Researcher: A loop leucine, set between a proline and an arginine, marks this site on a transcriptional regulator from Hyphomicrobiales.

The target is: MSELDDMRDALRRAIRKAGGPSVIGLAAGISQQAVGQWEICPPLRVLIVERCSGVSRYELRPDLYPLEGAPGAAGHEMQAPNGAAA

The starting nanobody, numbered sequentially, is: QVQLQESGGGLVQAGGSLRLSCAASGRTSGIQVMGWFRQAPGTEREFVAAIRVSDGQTYYADSVKGRFTISIDKAKNTVYLQMNSLKPEDTAVYYCAAEEVTPSGKSYNYWGQGTQVTVSS

A model of the two together, with the target as the first chain:
């Protein structure tokens, strides 16, 4: 199971827990069809999706939100996070 | 597309302030949210702040809340990050980001080239 698969699963759970893509779309100011096309949570939408769903920012995008005290979350010299949200 | 150009980085003493700017150009009409990420050596890029273009609603990482303020000048397609009470831990390359949502509902994310902020103790 890859980190990408974990992020996909987290988004699907977040949409379900929020009550559907229309709930997130209303909060984000975009259509439910736009939310429904997301593969993983877009980089700039993580906190609003967390607020709508209760699924944590650390599950939605662990590559962009290091866990306090978690090994590896803040210590990786990795790529720009641009390819995951398109 | 969309091009993002950051400016305003530099060297500052702990406790000091800086203001970053990010100007968006090109096809900017579909941009729905803009924001800032940062990356220190040996770490992954991390979220700092975001602002929704339509109504100005803001979001902040816990580590910067109360110290940083994001704002936008819609007429100039420019987002700002006012950074106060700077700490050595804020040292990083700061990247501007923007999310475009097309009429068909596809999301595209754009990144600037980054501006260095160095906070000396």
């Amino acid at each position: 199971m890859s980190e990408l698969d974990d992020m996909r699963d987290a988004l699907r759970r977040a949409i379900r827990k929020a009550g559907g893509p229309s709930v997130i779309g209303l909060a984000a100011g975009i259509s439910q069809q736009a939310v429904g096309q997301w593969e993983i949570c877009p980089p700039l939408r993580v906190l609003i999706v967390e607020r709508c769903s209760g699924v944590s920012r650390y599950e939605l995008r662990p590559d962009l939100y290091p866990l306090e005290g978690a090994p590896g979350a803040a210590g990786h010299e990795m790529q720009a996070p641009n390819g995951a949200a398109a | 597309q969309v091009q993002l150009q950051e400016s305003g980085g530099g060297l500052v003493q702990a406790g000091g302030s800086l203001r970053l700017s990010c100007a968006a150009s090109g096809r900017t009409s579909g941009i729905q949210v803009m924001g800032w990420f940062r990356q220190a050596p040996g770490t992954e890029r991390e979220f700092v702040a975001a602002i929704r273009v339509s109504d100005g609603q803001t979001y902040y990482a816990d580590s910067v809340k109360g110290r940083f303020t994001i704002s936008i000048d819609k007429a100039k397609n420019t987002v700002y990050l006012q950074m106060n009470s700077l700490k050595p831990e804020d040292t990083a390359v700061y990247y501007c980001a923007a999310e475009e949502v097309t009429p068909s509902g596809k999301s595209y994310n754009y990144w600037g080239q980054g501006t260095q902020v160095t906070v000396s103790s």

Modeller: All structures and binding outcomes here are computed, not measured. Each trial swaps binder residues in the baseline, the best design so far.

Researcher: In CDR3, Ser104 has a backbone hydrogen bond to target Gln37, and Gly105 grazes Ala34 and Gln37. Do Ser104 to Gly and Gly105 to Asp make a better or worse binder?

Modeller: A better one, as predicted, and this becomes the baseline. Gly104 keeps the backbone bond, while Asp105 hydrogen-bonds to target Ser31 and packs against Gln33 and Ala34. Those additions probably help, though neither swap is isolated.

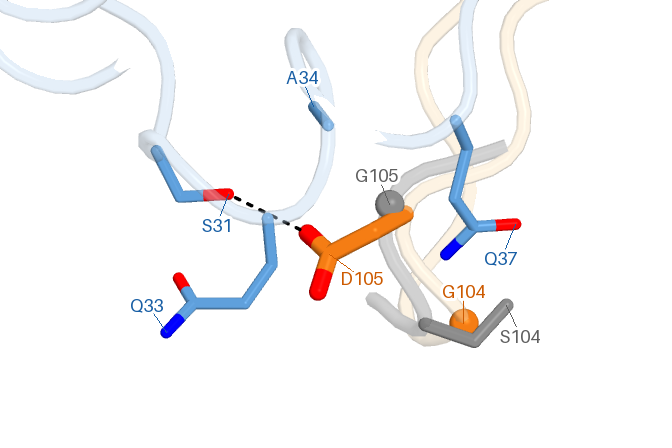
Ser104 to Gly and Gly105 to Asp near target Ser31, Gln33, Ala34 and Gln37, with old side chains gray, new ones orange and the target blue. The close-ups each come from a single predicted structure, whose polar contacts are dashed; the text follows the consensus of the predictions, so the two can differ.

Researcher: Asn109 in CDR3 rests against target Pro43. Can I order Asn109 to Gln without losing binding?

Modeller: Yes, predicted binding holds steady, and the baseline stays. Glutamine meets the same proline, so its extra length apparently adds little.

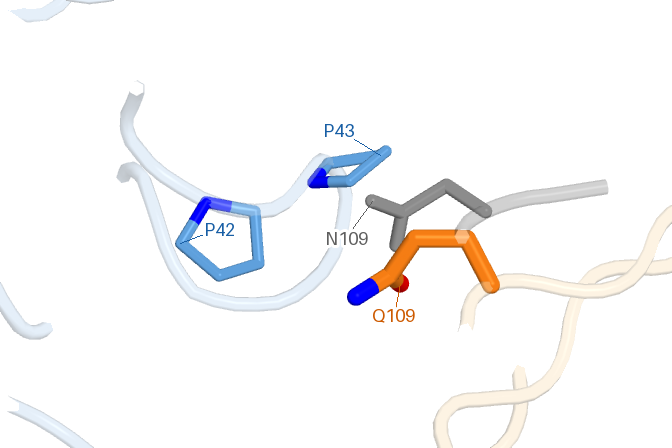
Asn109 to Gln beside target Pro42 and Pro43.

Researcher: Asp105 bonds to target Ser31, and Ser107 to target Trp38. Which way does binding move with Asp105 to Gln and Ser107 to Tyr?

Modeller: Sharply downward in the prediction, with no reliable pose. Both bonds may depend on short side chains, but either swap could be responsible.

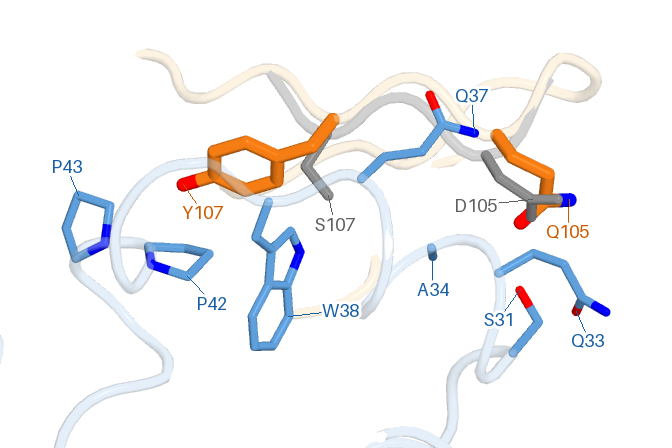
Asp105 to Gln and Ser107 to Tyr overlaid near target Ser31 and Trp38.

Researcher: Gln57 in CDR2 brushes target Arg51. Does Gln57 to Thr, with Asp105 to Gly at the Ser31 contact, weaken or strengthen the association?

Modeller: The pair is predicted to weaken it. Thr57 makes no lasting contact, and Gly105 only skims target Ala34 and Gln37. Losing the aspartate's bond and packing is the likelier cause.

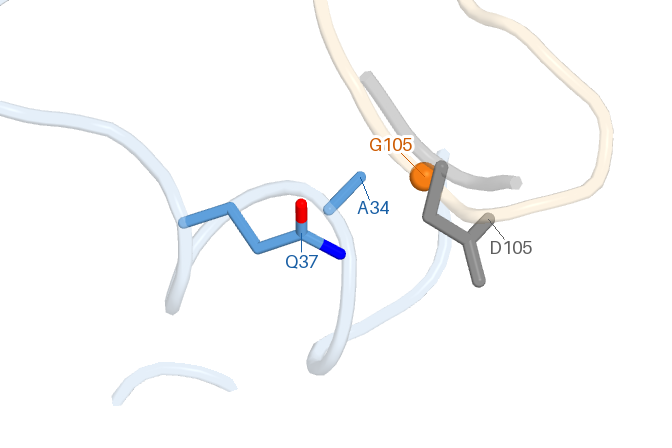
Asp105 to Gly overlaid near target Ala34 and Gln37.

Researcher: Glu99 in CDR3 packs against target Arg45 and forms a salt bridge with it. Is the binder better or worse with Glu99 to Ile plus Asp105 to Ser?

Modeller: Much worse, by prediction, and no trustworthy pose emerges. Isoleucine cannot pair with arginine's charge, and serine may not replace aspartate at target Ser31. Their effects cannot be separated here.

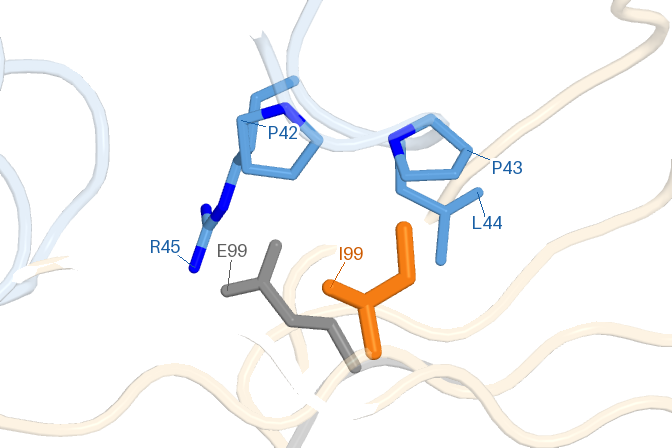
Glu99 to Ile overlaid near target Leu44 and Arg45.

Researcher: Tyr59 in CDR2 lies against target Ile48, and Asn109 against Pro43. Can I safely order Tyr59 to Trp with Asn109 to Gln?

Modeller: Yes, binding is expected to improve, and both enter the baseline. Trp59 covers target Leu47 and Ile48, while Gln109 stays on Pro43. Since the glutamine alone was neutral, the gain probably comes from the broader ring covering hydrophobic helix surface.

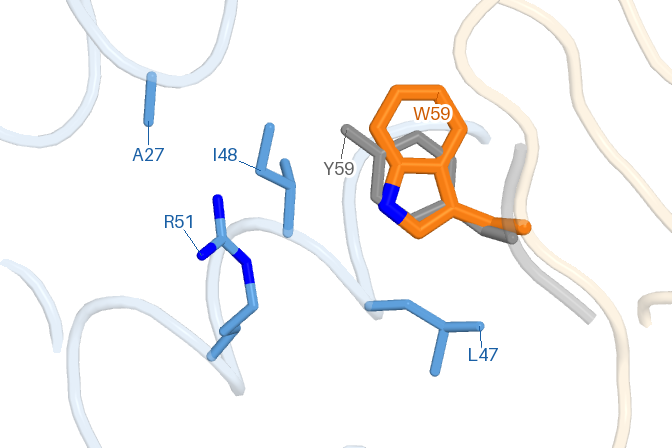
Tyr59 to Trp beside target Leu47 and Ile48.

Researcher: Val101 in CDR3 grazes target Ile30 and Ala34. Asp105 contacts Ser31, Gln33 and Ala34, now with a backbone bond to Gln37 too. Where do Val101 to Ile and Asp105 to Leu take binding?

Modeller: Far downward in the model, leaving the pose uncertain. Leucine's side chain cannot hydrogen-bond to target Ser31, though the larger Ile101 may also contribute.

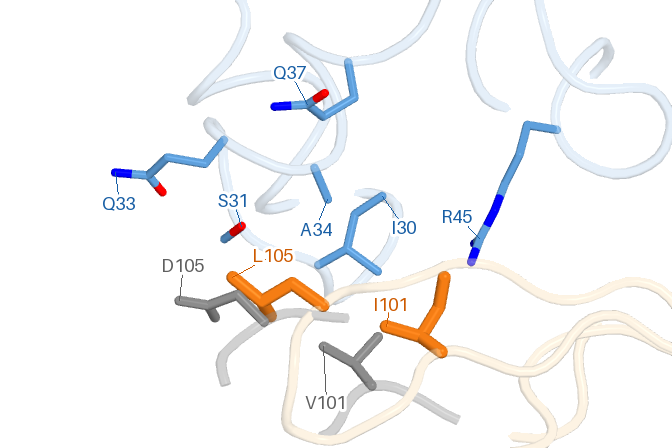
Val101 to Ile and Asp105 to Leu near target Ile30, Ser31 and Ala34.

Researcher: Ala97, at the base of CDR3, sits against target Leu44. Does Ala97 to Met weaken or strengthen the association?

Modeller: It greatly weakens the predicted association, and no convincing pose remains. There is probably too little room beside that leucine for a long side chain.

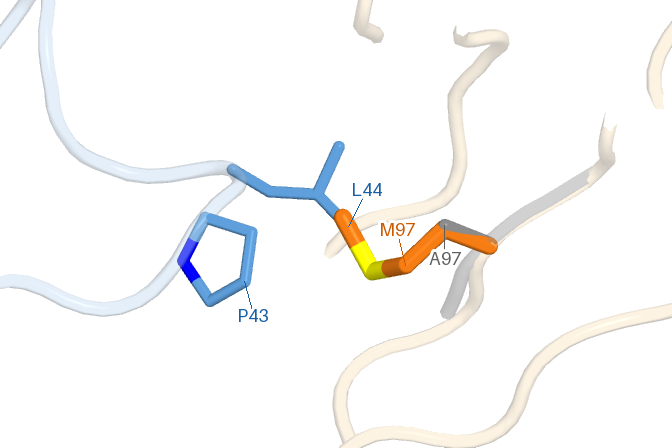
Ala97 to Met overlaid near target Pro43 and Leu44.

Researcher: Trp59 spans target Leu47 and Ile48. Does Trp59 to Leu give a better or worse binder?

Modeller: A far worse one, as modelled. Leu59 reaches only Leu47, and the pose shifts. Binder Glu46 leaves target Pro66, and binder Phe47 loses its backbone bond to target Leu64. This patch seems to need a broad ring, beyond mere hydrophobicity.

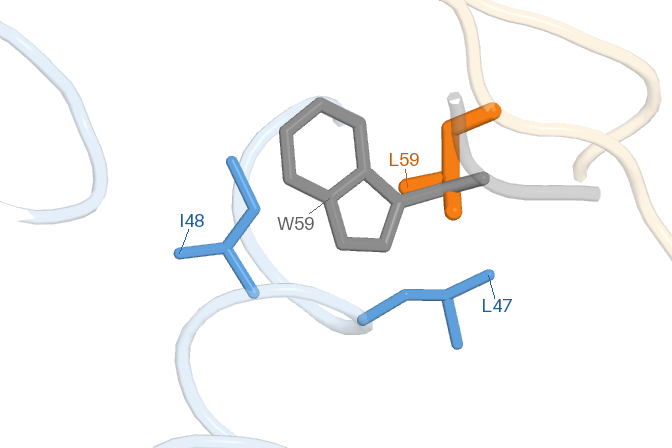
Trp59 to Leu beside target Leu47 and Ile48.

Researcher: Val33 in CDR1 packs against target Leu44 and Arg45. Can I order Val33 to Thr without worry?

Modeller: No, predicted binding drops steeply. Thr33 keeps Leu44 and hydrogen-bonds to Arg45, while a shift brings binder Glu44 against target Asp63. The new bond apparently fails to make up for lost nonpolar packing.

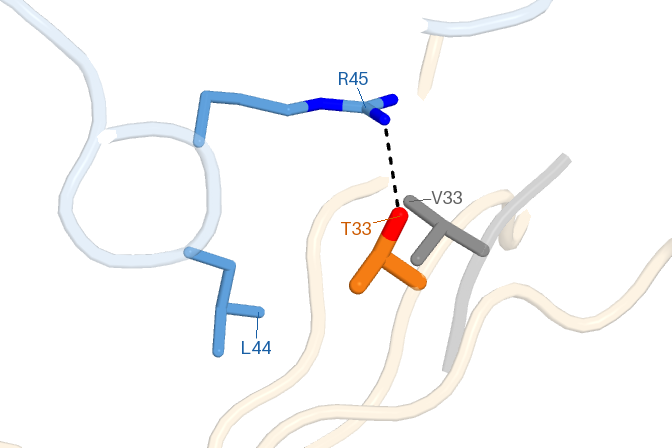
Val33 to Thr beside target Leu44 and Arg45.

Researcher: Arg52 in CDR2 hydrogen-bonds to the backbone of target Ala27, and Ala97 touches Leu44. Which direction does binding take with Arg52 to Ile and Ala97 to Val?

Modeller: The prediction falls a long way. Ile52 makes only glancing contacts, while Val97 still meets Leu44. The binder shifts, trading Glu46 for Glu44 at target Pro66 and losing the backbone bonds from its Phe47 and Asp105. The missing arginine bond, crowding at 97, or both could explain it.

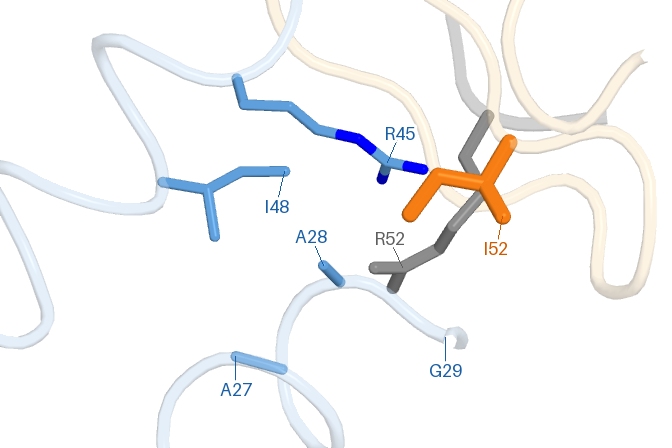
Arg52 to Ile near target Ala27, Ala28, Arg45 and Ile48.

Researcher: Glu99 pairs with target Arg45. Does Glu99 to Met alone weaken or strengthen the association?

Modeller: It weakens it severely in the model, with no dependable pose. Methionine offers similar reach without charge, which points to the salt bridge as the important feature.

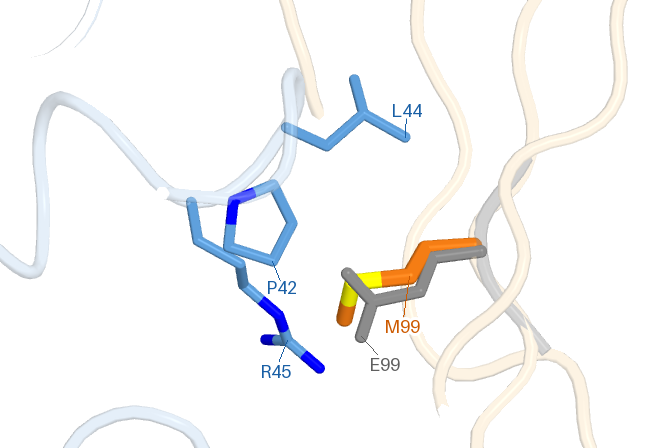
Glu99 to Met overlaid near target Leu44 and Arg45.

Researcher: Gln32 in CDR1 skims target Gly29, Ile30 and Arg45, and Ala50 in CDR2 skims Leu44. Are Gln32 to Lys and Ala50 to Pro better or worse?

Modeller: Much worse, computationally, and the pose is unresolved. Lysine may repel Arg45, or proline may distort the binder's strand. The light original contacts don't settle it.

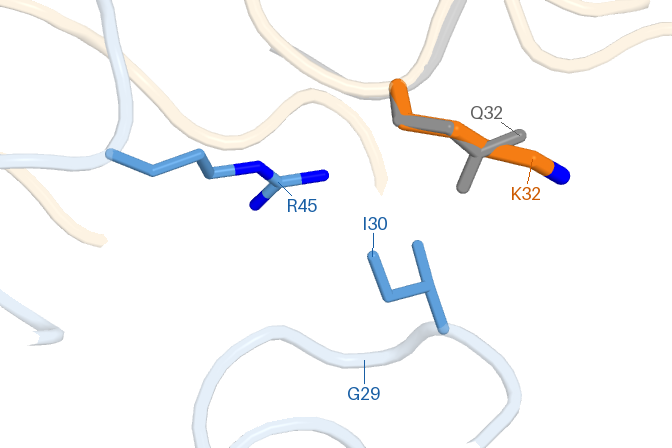
Gln32 to Lys overlaid near target Gly29, Ile30 and Arg45.

Researcher: Ser107 bonds to target Trp38, and Gln109 lies on Pro43. Can I order Ser107 to Gly with Gln109 to Phe and keep binding?

Modeller: No, expect a large loss, with no credible pose. Glycine removes the hydroxyl and phenylalanine adds bulk, and either might unsettle CDR3.

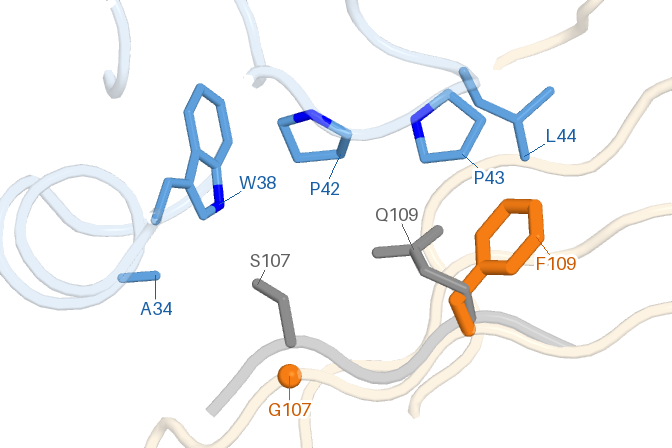
Ser107 to Gly and Gln109 to Phe overlaid near target Trp38 and Pro43.

Researcher: Which way does binding move with just Gln109 to Phe at that proline?

Modeller: Steeply downward, the model predicts. Phe109 packs on target Pro43 and Leu44 and makes a backbone bond to Gly83, which binder Tyr108 also touches. But the pose moves, and binder Trp111 loses Pro43, suggesting the ring displaces a useful contact. This swap suffices for a large loss, so Gly107's effect remains unknown.

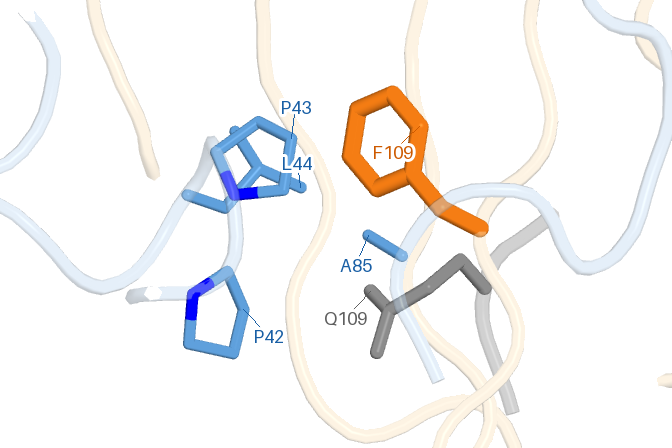
Gln109 to Phe near target Pro43, Leu44 and Ala85.

Researcher: Val33 contacts target Leu44 and Arg45. Does Val33 to Met weaken or strengthen the association?

Modeller: It strengthens the predicted association and joins the baseline. The pose shifts, but Met33 has the same partners, so the contacts alone don't explain the gain. A flexible nonpolar chain may fit them more closely.

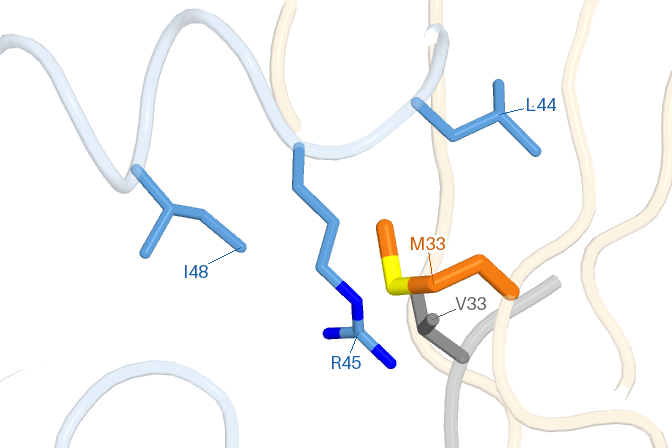
Val33 to Met beside target Leu44, Arg45 and Ile48.

Researcher: Gly104 has a backbone bond to target Gln37. Is Gly104 to Gln better or worse?

Modeller: Neither; predicted binding is comparable, so glycine stays. The bond survives a shift in pose, presumably because it needs no particular side chain.

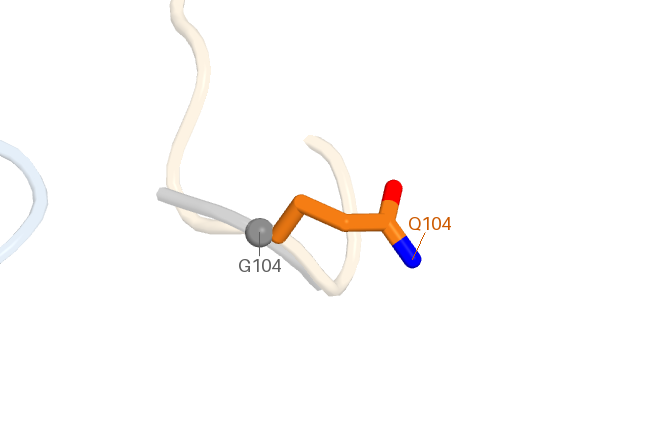
An overlay of Gly104 to Gln, with no target residue close enough to draw.

Researcher: Met33 packs on target Leu44 and Arg45, and Ala50 brushes Leu44. Can I order Met33 to Val with Ala50 to Asp without losing binding?

Modeller: No, computed binding drops heavily. Val33 keeps only Leu44, Asp50 presses against that leucine, and a shift brings binder Trp59 onto target Arg51. Valine already trailed methionine, and a charge against leucine probably adds to the cost.

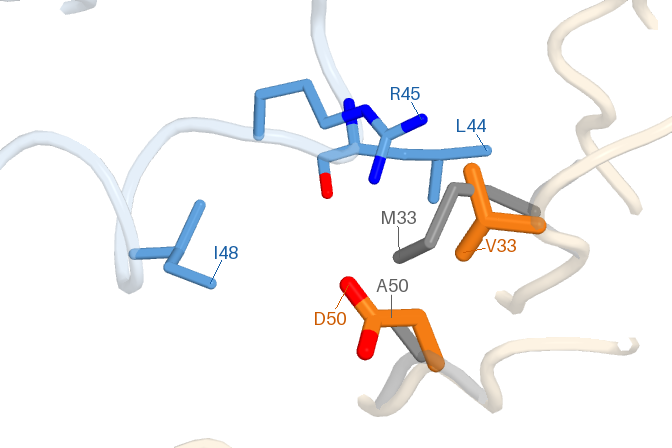
Met33 to Val and Ala50 to Asp near target Leu44, Arg45 and Ile48.

Researcher: Which design is best overall?

Modeller: The one carrying Val33 to Met, Tyr59 to Trp, Ser104 to Gly, Gly105 to Asp and Asn109 to Gln. It is predicted to bind far better than the start, with a confidently modelled interface.

Its sequence is: QVQLQESGGGLVQAGGSLRLSCAASGRTSGIQMMGWFRQAPGTEREFVAAIRVSDGQTWYADSVKGRFTISIDKAKNTVYLQMNSLKPEDTAVYYCAAEEVTPGDKSYQYWGQGTQVTVSS

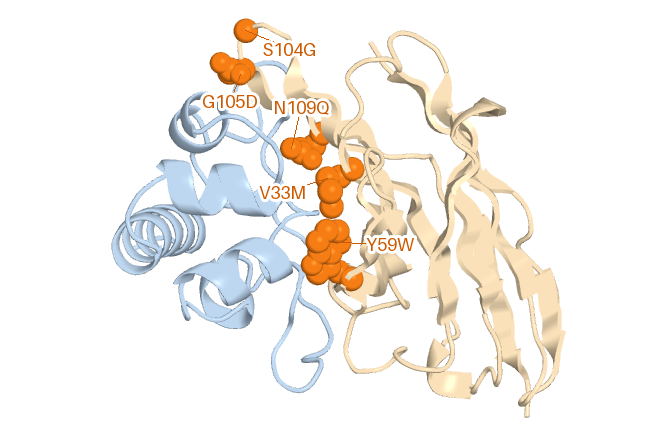
The final complex, with the target pale blue, the binder pale orange and side chains differing from the start as orange spheres.

Researcher: What does this target want from a binder?

Modeller: The predictions favor nonpolar packing around target Pro43 and Leu44, from binder Met33, Phe37, Trp111 and a small Ala97. They favor a broad aromatic at 59 over target Leu47 and Ile48, and the charge of Glu99 against target Arg45.

Asp105 also looks useful at target Ser31, though it never changes alone. The best design retains binder Arg52 at target Ala27, Ser107 at Trp38, Asp62 at Arg57 and Phe47 at Leu64, whose individual contributions are untested. Position 104 tolerates glycine or glutamine, and 109 asparagine or glutamine.

The predictions argue against bulk at 97, phenylalanine at 109, leucine at 59, threonine at 33, an uncharged residue at 99 and, less certainly, a charge at 50.